Side-chain replacements in an antibody Fv modelled against a bacterial GIY-YIG domain

The target was a bacterial GIY-YIG domain-containing protein. The site was largely helical and rich in lysine and arginine, with an exposed tryptophan and leucine among the charges.

Target sequence: MTDRWYLYLVRTASGNLYTGITTDVERRFAEHQAGAPKGARSLRGKGPLTLVFQTTAGDRSRALKLEWQLKRWPKARKEALINGEFSLPDGA

Starting Fv: VH: EVQLQESGAELVRPGTSVKMSCKAAGYTFTDYPTGWVKQRPGHGLEWIGDILPLAGAANYNEKFKGKATLTADTSSSTAYMQLSSLTSEDSALYYCARLDVGDDDTFDYWGQGTLVTVSA VL: DIVMTQSPASLSASVGETVTITCRASENNGLDVTWYQQKQGKSPQLLVYNTKDLEEGVPSRFSGSGSGTQFSLKINSLQPEDFGSYYCQHSLYGRLTFGTGTKLEIK

Here is the predicted structure of the unmutated complex.
Amino acid sequence: MTDRWYLYLVRTASGNLYTGITTDVERRFAEHQAGAPKGARSLRGKGPLTLVFQTTAGDRSRALKLEWQLKRWPKARKEALINGEFSLPDGA
Amino acid sequence: EVQLQESGAELVRPGTSVKMSCKAAGYTFTDYPTGWVKQRPGHGLEWIGDILPLAGAANYNEKFKGKATLTADTSSSTAYMQLSSLTSEDSALYYCARLDVGDDDTFDYWGQGTLVTVSA
Amino acid sequence: DIVMTQSPASLSASVGETVTITCRASENNGLDVTWYQQKQGKSPQLLVYNTKDLEEGVPSRFSGSGSGTQFSLKINSLQPEDFGSYYCQHSLYGRLTFGTGTKLEIK
């Protein structure tokens, strides 16, 4: 059975967006909220954090590609995705 | 152990092109973007761009669009940078470095640098 | 793009002194900075990430601080191996900017 990966966005207290991938969004977000040692270095001390988007991303290779692509997006494009103005391509 | 091994020094003429390589070892090459950084003697560091091997598309500093072309070969775990239309301003030390996927845009491992000298 | 300006550009100091290097961002985006150390003739090495967190193996005499547009790297009780160049780095929307650099020389 192929592992199912998810792409997600977290909003910091300042309103900035973090792009991540994981197999378990609830667990990973809790790790970010808890901070060190498991939370992402760039999110430590940036709370309160809000999980603002998640979607299926397919296998690990596709999820990594999506994460890399989205990290290069301007904030306005990420906000449009969050608001449902468009959808990411189906990984299947 | 993570290692990035860059190709050897290049002495080249103005108006030509040069292609340098960065061979990755000790990690899964396709999991991390590879970035490129320019350092002129006595100057600071300047980000050129980065590439995620499976994406096939590079992310460029606007200043280097048209100057630098980034590619990657997943079968050899090697990233490449080509510099075109060389001038004396392109004489520099060029580093490749691994971007940490788990952290936002942090270069955690660096190659030894490729020295490019453009001389008539 | 964000401009990262370091001060001072060059600094002479003696072993045992404490020095502070600053890095100023042209705008506040609420994000952190990374510091790199580059010893003469060597590649840069990751020193501090997330503004204040030391990379594995970095001595505790180094400390990072700051927020908003002002960030600092402090080196307590300088050692001979600390001389070299220091760079801050910021990233925003996949665009990376290094600071202008600070060369730390032995006096």

All structures and effects on binding were computed, and none was measured. Residues were numbered sequentially along each chain; those marked VH or VL belong to the binder, and unmarked residues to the target. Each mutant was compared with the parent, the best design up to that point.

The first mutant was VL D32K/G94W. VL D32 formed a salt bridge with K46, and VL G94 a main-chain hydrogen bond with K71. Predicted binding decreased sharply, and no reliable pose emerged. Charge repulsion from K46 or crowding by the tryptophan could have been responsible.

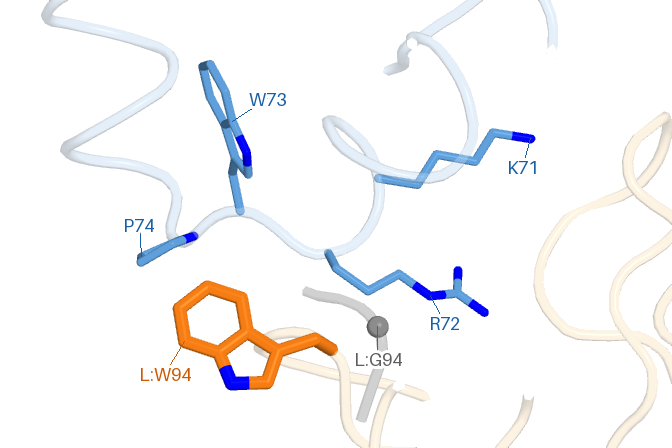
VL G94W laid onto the parent's pose near K71, R72, W73 and P74, with the old side chain gray, the new one orange and target residues blue. In every panel, a dashed line is a polar contact in that particular model; the discussion ignores those that don't recur across predictions.

In VH D31E with VL G30D, the CDR-H1 aspartate had paired with R60, while the CDR-L1 glycine only grazed N16 and K46. The modelled interaction was reinforced, and this mutant became the parent. VH E31 kept the salt bridge and reached L64, and VL D30 hydrogen-bonded to S14. Both added contacts, so either may have helped.

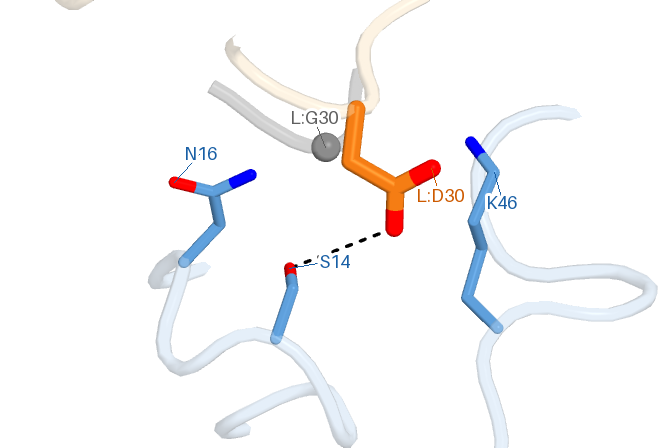
VL G30D beside S14, N16 and K46.

VL Y49I/Y93D replaced a framework tyrosine lying against R41 and a CDR-L3 tyrosine lying against K75 and K78. This was a predicted gain for binding, and both replacements were carried forward. VL I49 still met R41, while VL D93 rested on W73 and P74 and formed a salt bridge with K78. A carboxylate plausibly suited this basic patch better than an aromatic ring.

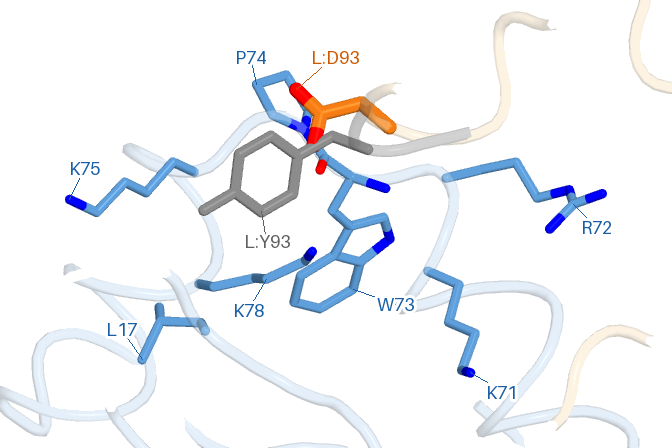
VL Y93D with W73, P74, K75, K78 and neighbouring residues.

VH G102Y was combined with VL D53T. The CDR-H3 glycine had only brushed Y18, E67 and K71, and the CDR-L2 aspartate lay against R41. Computed binding showed essentially no change, so the parent was kept. The tyrosine reached L64, but the threonine drew away from R41 and the bond from VL G94 to K71 disappeared, perhaps cancelling any benefit.

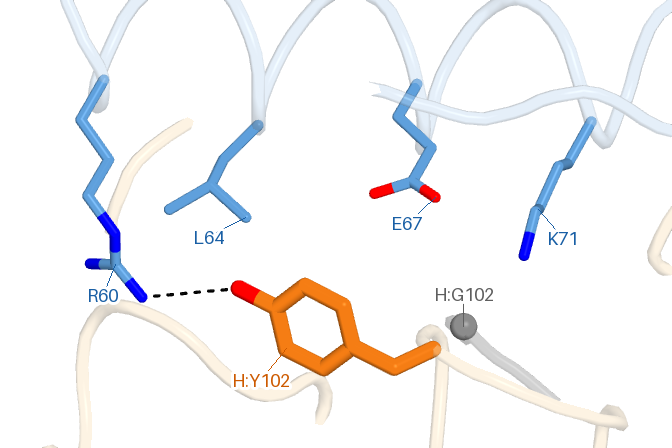
VH G102Y with R60, L64, E67 and K71.

VH D105E with VL D32N altered the salt-bridge partners of R72 and K46, respectively. The predicted interaction was undisturbed. VH E105 still paired with R72, and although VL N32 made little contact, VL D30 took over the bridge to K46. That neighbouring acid may have compensated for the lost charge.

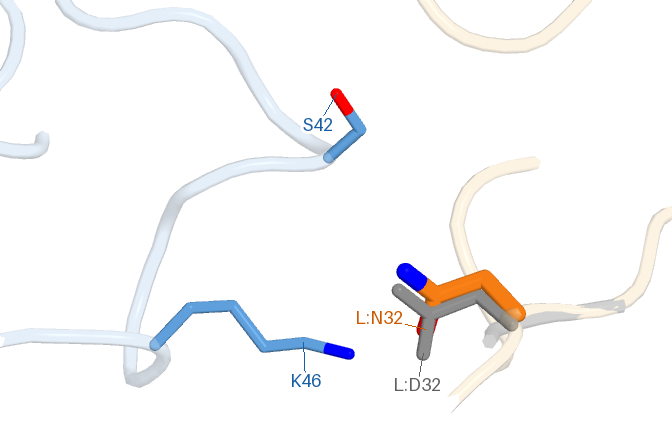
VL D32N near S42 and K46.

In VL N50R/D93Q, the asparagine had touched R41 and S42 and hydrogen-bonded to the R41 backbone, while the aspartate had contacted W73, P74 and K78. The pair was a large loss for modelled binding. The arginine lay against R41 without the hydrogen bond, and the glutamine retained only W73. Adding a positive charge while removing a negative one probably suited this basic surface poorly.

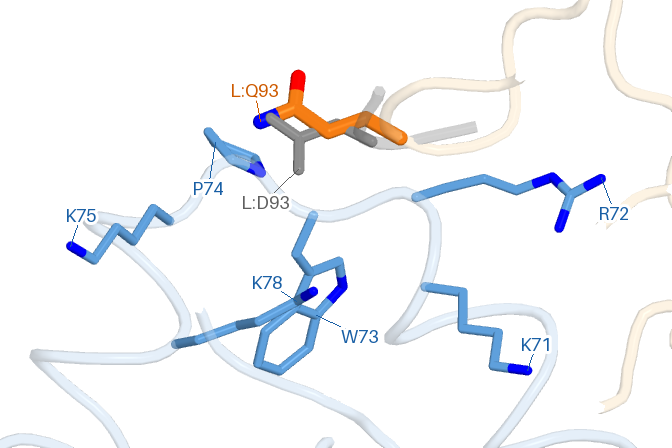
VL D93Q with W73, P74, K78 and neighbouring residues.

VH L99P/G102P changed two CDR-H3 residues with only glancing contacts, the leucine to R72 and the glycine to Y18, E67 and K71. No appreciable change in binding was predicted. Neither proline contacted the target consistently. VH V101 lost its backbone bond to K71, but VH D103 gained one, suggesting that the loop could trade contacts.

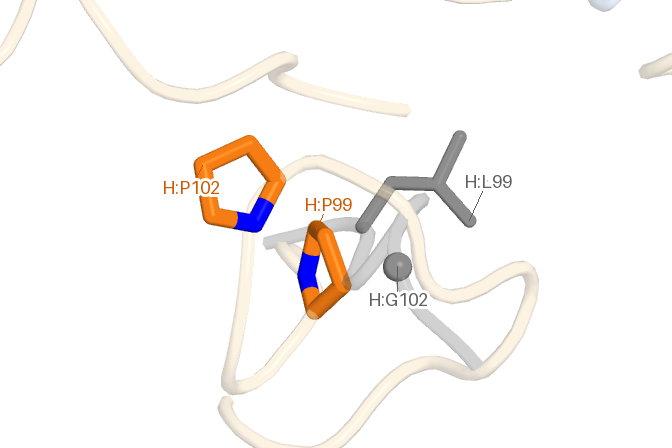
VH L99P/G102P, with the parent laid onto the mutant's pose and no target residue close enough to be drawn.

VH T30A with VL I49Y replaced a threonine lacking steady target contact and reversed the earlier replacement beside R41. The computed interaction was left much as before. The alanine likewise made no steady contact, and the tyrosine barely reached R41. This suggested that the earlier gain owed more to VL Y93D than to VL Y49I.

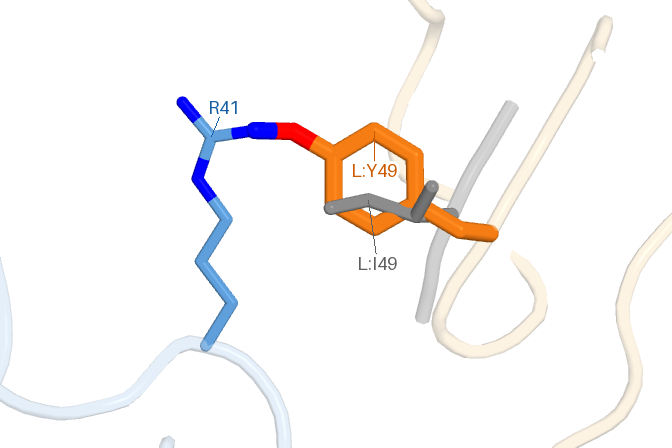
VL I49Y beside R41.

VH L52F enlarged a CDR-H2 residue that packed against W68. It was binding-neutral in the prediction. The phenylalanine touched both W68 and L64, but VH N59 lost R72 and VL D93 lost its bridge to K78. The ring apparently fitted at the expense of contacts elsewhere.

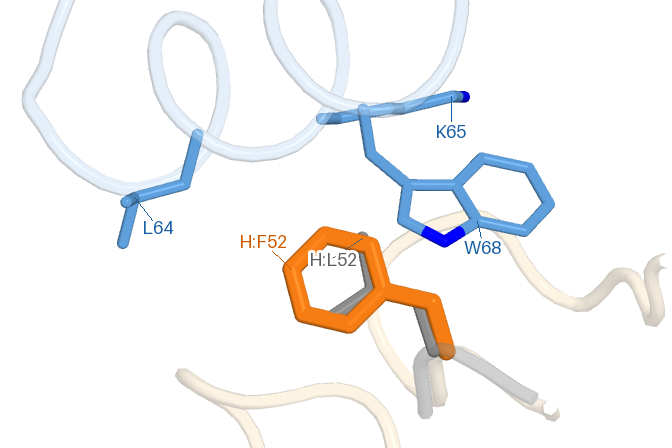
VH L52F with L64, K65 and W68.

In VH D50H with VL G94N, the aspartate had bridged to R72 and hydrogen-bonded to W68, and the glycine had bonded to the K71 backbone. Predicted binding fell steeply, and the Fv could not be placed with confidence. Losing the acid was one plausible cause. Both mutants that replaced VL G94 lacked a reliable pose, hinting that it left no room for a side chain, although each also removed an aspartate.

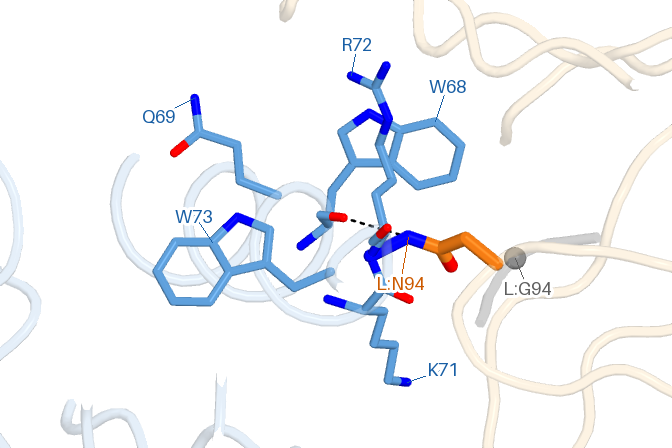
VL G94N with W68, Q69, K71, R72 and W73.

VH A55P/A58M replaced two CDR-H2 alanines, the first nestled against K65 and W68 and the second just grazing W68. The modelled interaction was severely undermined. The proline kept only K65, the methionine added little, and VH L54 lost S61 and L64. A distorted loop could account for this, though the two replacements were not separated.

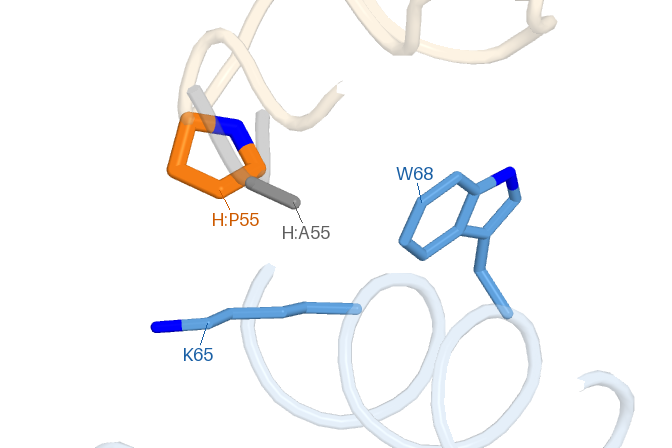
VH A55P beside K65 and W68.

VH A55T with VL D30E changed the same alanine and lengthened the aspartate that bonded to S14 and N16. This was a large predicted loss for binding. The threonine touched K65 but not W68, the glutamate scarcely met S14 or N16, and contacts with K71, R72 and K78 were lost elsewhere. Since net charge was unchanged, poorer fit at one or both positions seemed likely.

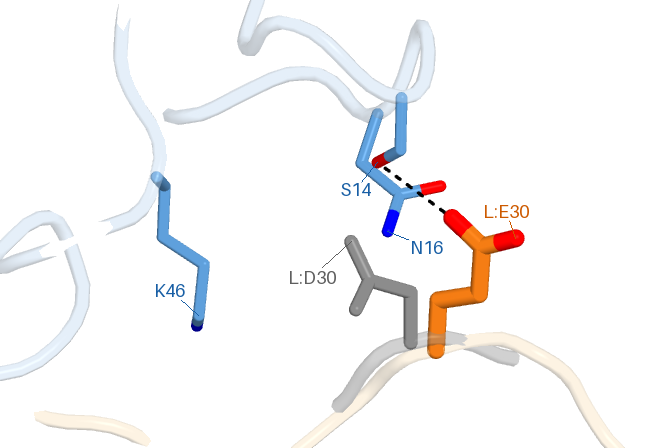
VL D30E with S14, N16 and K46.

VH A55R replaced the alanine against K65 and W68 on its own. Computed binding decreased. The new residue made a backbone hydrogen bond with K65 but, like proline and threonine, lost W68. A small side chain was probably needed to sit closely against the tryptophan.

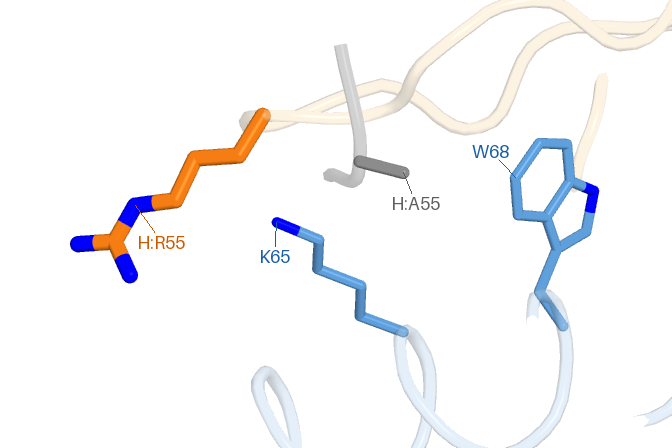
VH A55R beside K65 and W68.

VH L52V with VL I49R altered residues packing against W68 and R41, respectively. The predicted interaction was undermined. The valine still touched W68, but VH L54 lost L64 and VH A55 lost W68, while the arginine brought a like charge close to R41. Looser packing, repulsion or both may have contributed.

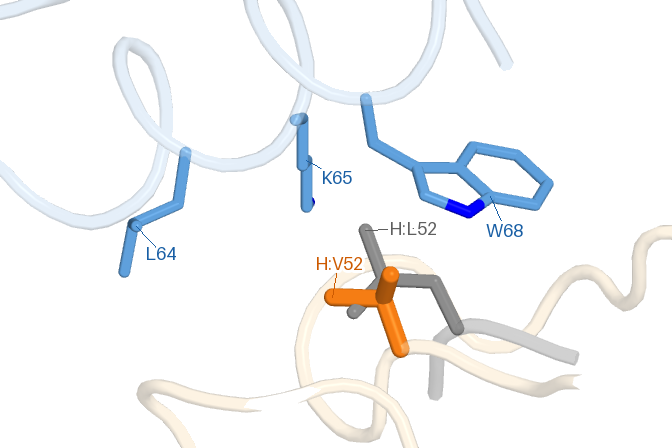
VH L52V with L64, K65 and W68.

In VH E31S with VL D53E, the glutamate had engaged R60 and L64, and the aspartate had rested on R41. The result was a loss for modelled binding. The serine hardly reached either partner, and the new glutamate only grazed R44. Because VL D53T had been tolerated in another pair, the VH replacement was the likelier cause.

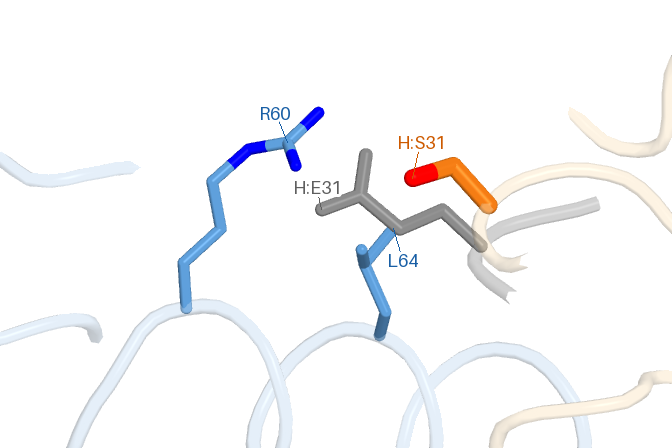
VH E31S near R60 and L64.

VH V101F enlarged a CDR-H3 residue that touched K71 and hydrogen-bonded to it through the backbone. Predicted binding increased, and the mutant became the parent. The phenylalanine kept the hydrogen bond and packed against L64, E67 and W68, while VH G102 gained a backbone bond to K71 and VL D53 a salt bridge with R41. The ring probably covered nonpolar helix surface beyond the reach of valine.

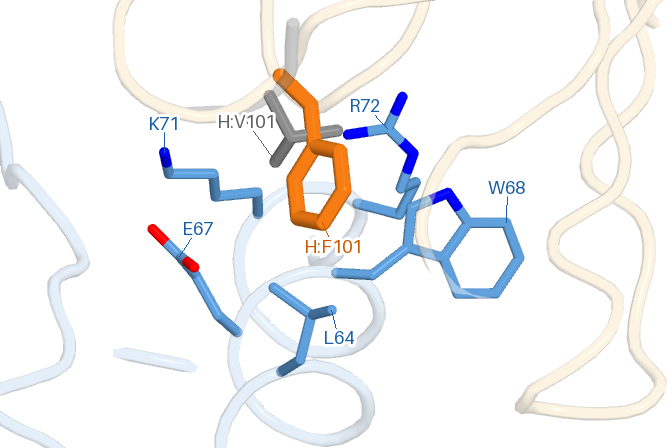
VH V101F with L64, E67, W68, K71 and R72.

VH L54T replaced a leucine lying on S61 and L64. The computed interaction was essentially undisturbed, and the parent was retained. The threonine made little contact and VH F101 lost L64, but VH P33 met W68 and VH L52 met K65. Neighbouring residues seemed able to make up for the smaller side chain.

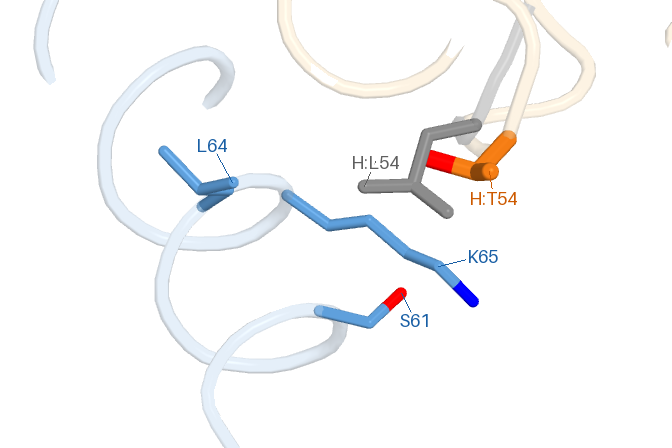
VH L54T with S61, L64 and K65.

The best design carried VH D31E/V101F and VL G30D/Y49I/Y93D. Its modelled interface was confident, and its predicted binding was far better than that of the starting Fv.

Best design: VH: EVQLQESGAELVRPGTSVKMSCKAAGYTFTEYPTGWVKQRPGHGLEWIGDILPLAGAANYNEKFKGKATLTADTSSSTAYMQLSSLTSEDSALYYCARLDFGDDDTFDYWGQGTLVTVSA VL: DIVMTQSPASLSASVGETVTITCRASENNDLDVTWYQQKQGKSPQLLVINTKDLEEGVPSRFSGSGSGTQFSLKINSLQPEDFGSYYCQHSLDGRLTFGTGTKLEIK

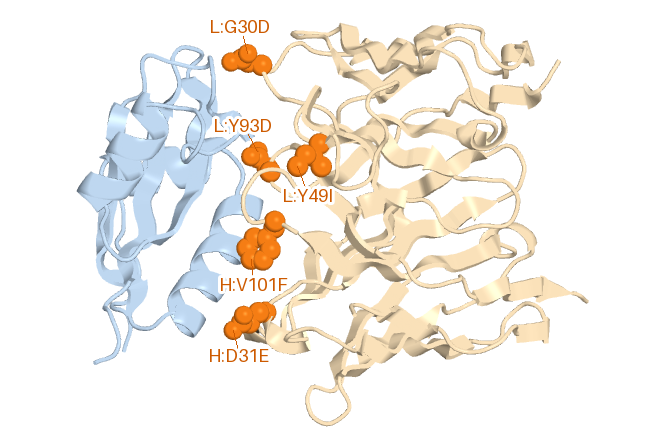
The final complex, with the target pale blue, the binder pale orange and side chains differing from the start as orange spheres.

Overall, the predictions favored close packing around L64 and W68, surrounded by acids facing the target's basic residues. The packing called for phenylalanine at VH 101, the only gain traced to a single replacement, along with alanine at VH 55 and leucine or phenylalanine at VH 52. The favored acids were VH E31 for R60, VH D50 and either acid at VH 105 for R72, VL D93 for K78, and VL D30 near S14 and K46, although these were tested only in paired replacements. Main-chain bonds to K71 came from CDR-H3 and VL G94, which was best left as glycine, and VL N50 and VL D53 lay against R41.

VH 54, VH 99 and VH 102 tolerated the replacements tried, as did VL 32 for asparagine when VL D30 was present. The predictions argued against larger residues at VH 55 and against added positive charge: every mutant introducing lysine or arginine, at VL 32, VL 49, VL 50 or VH 55, had poorer computed binding than its parent.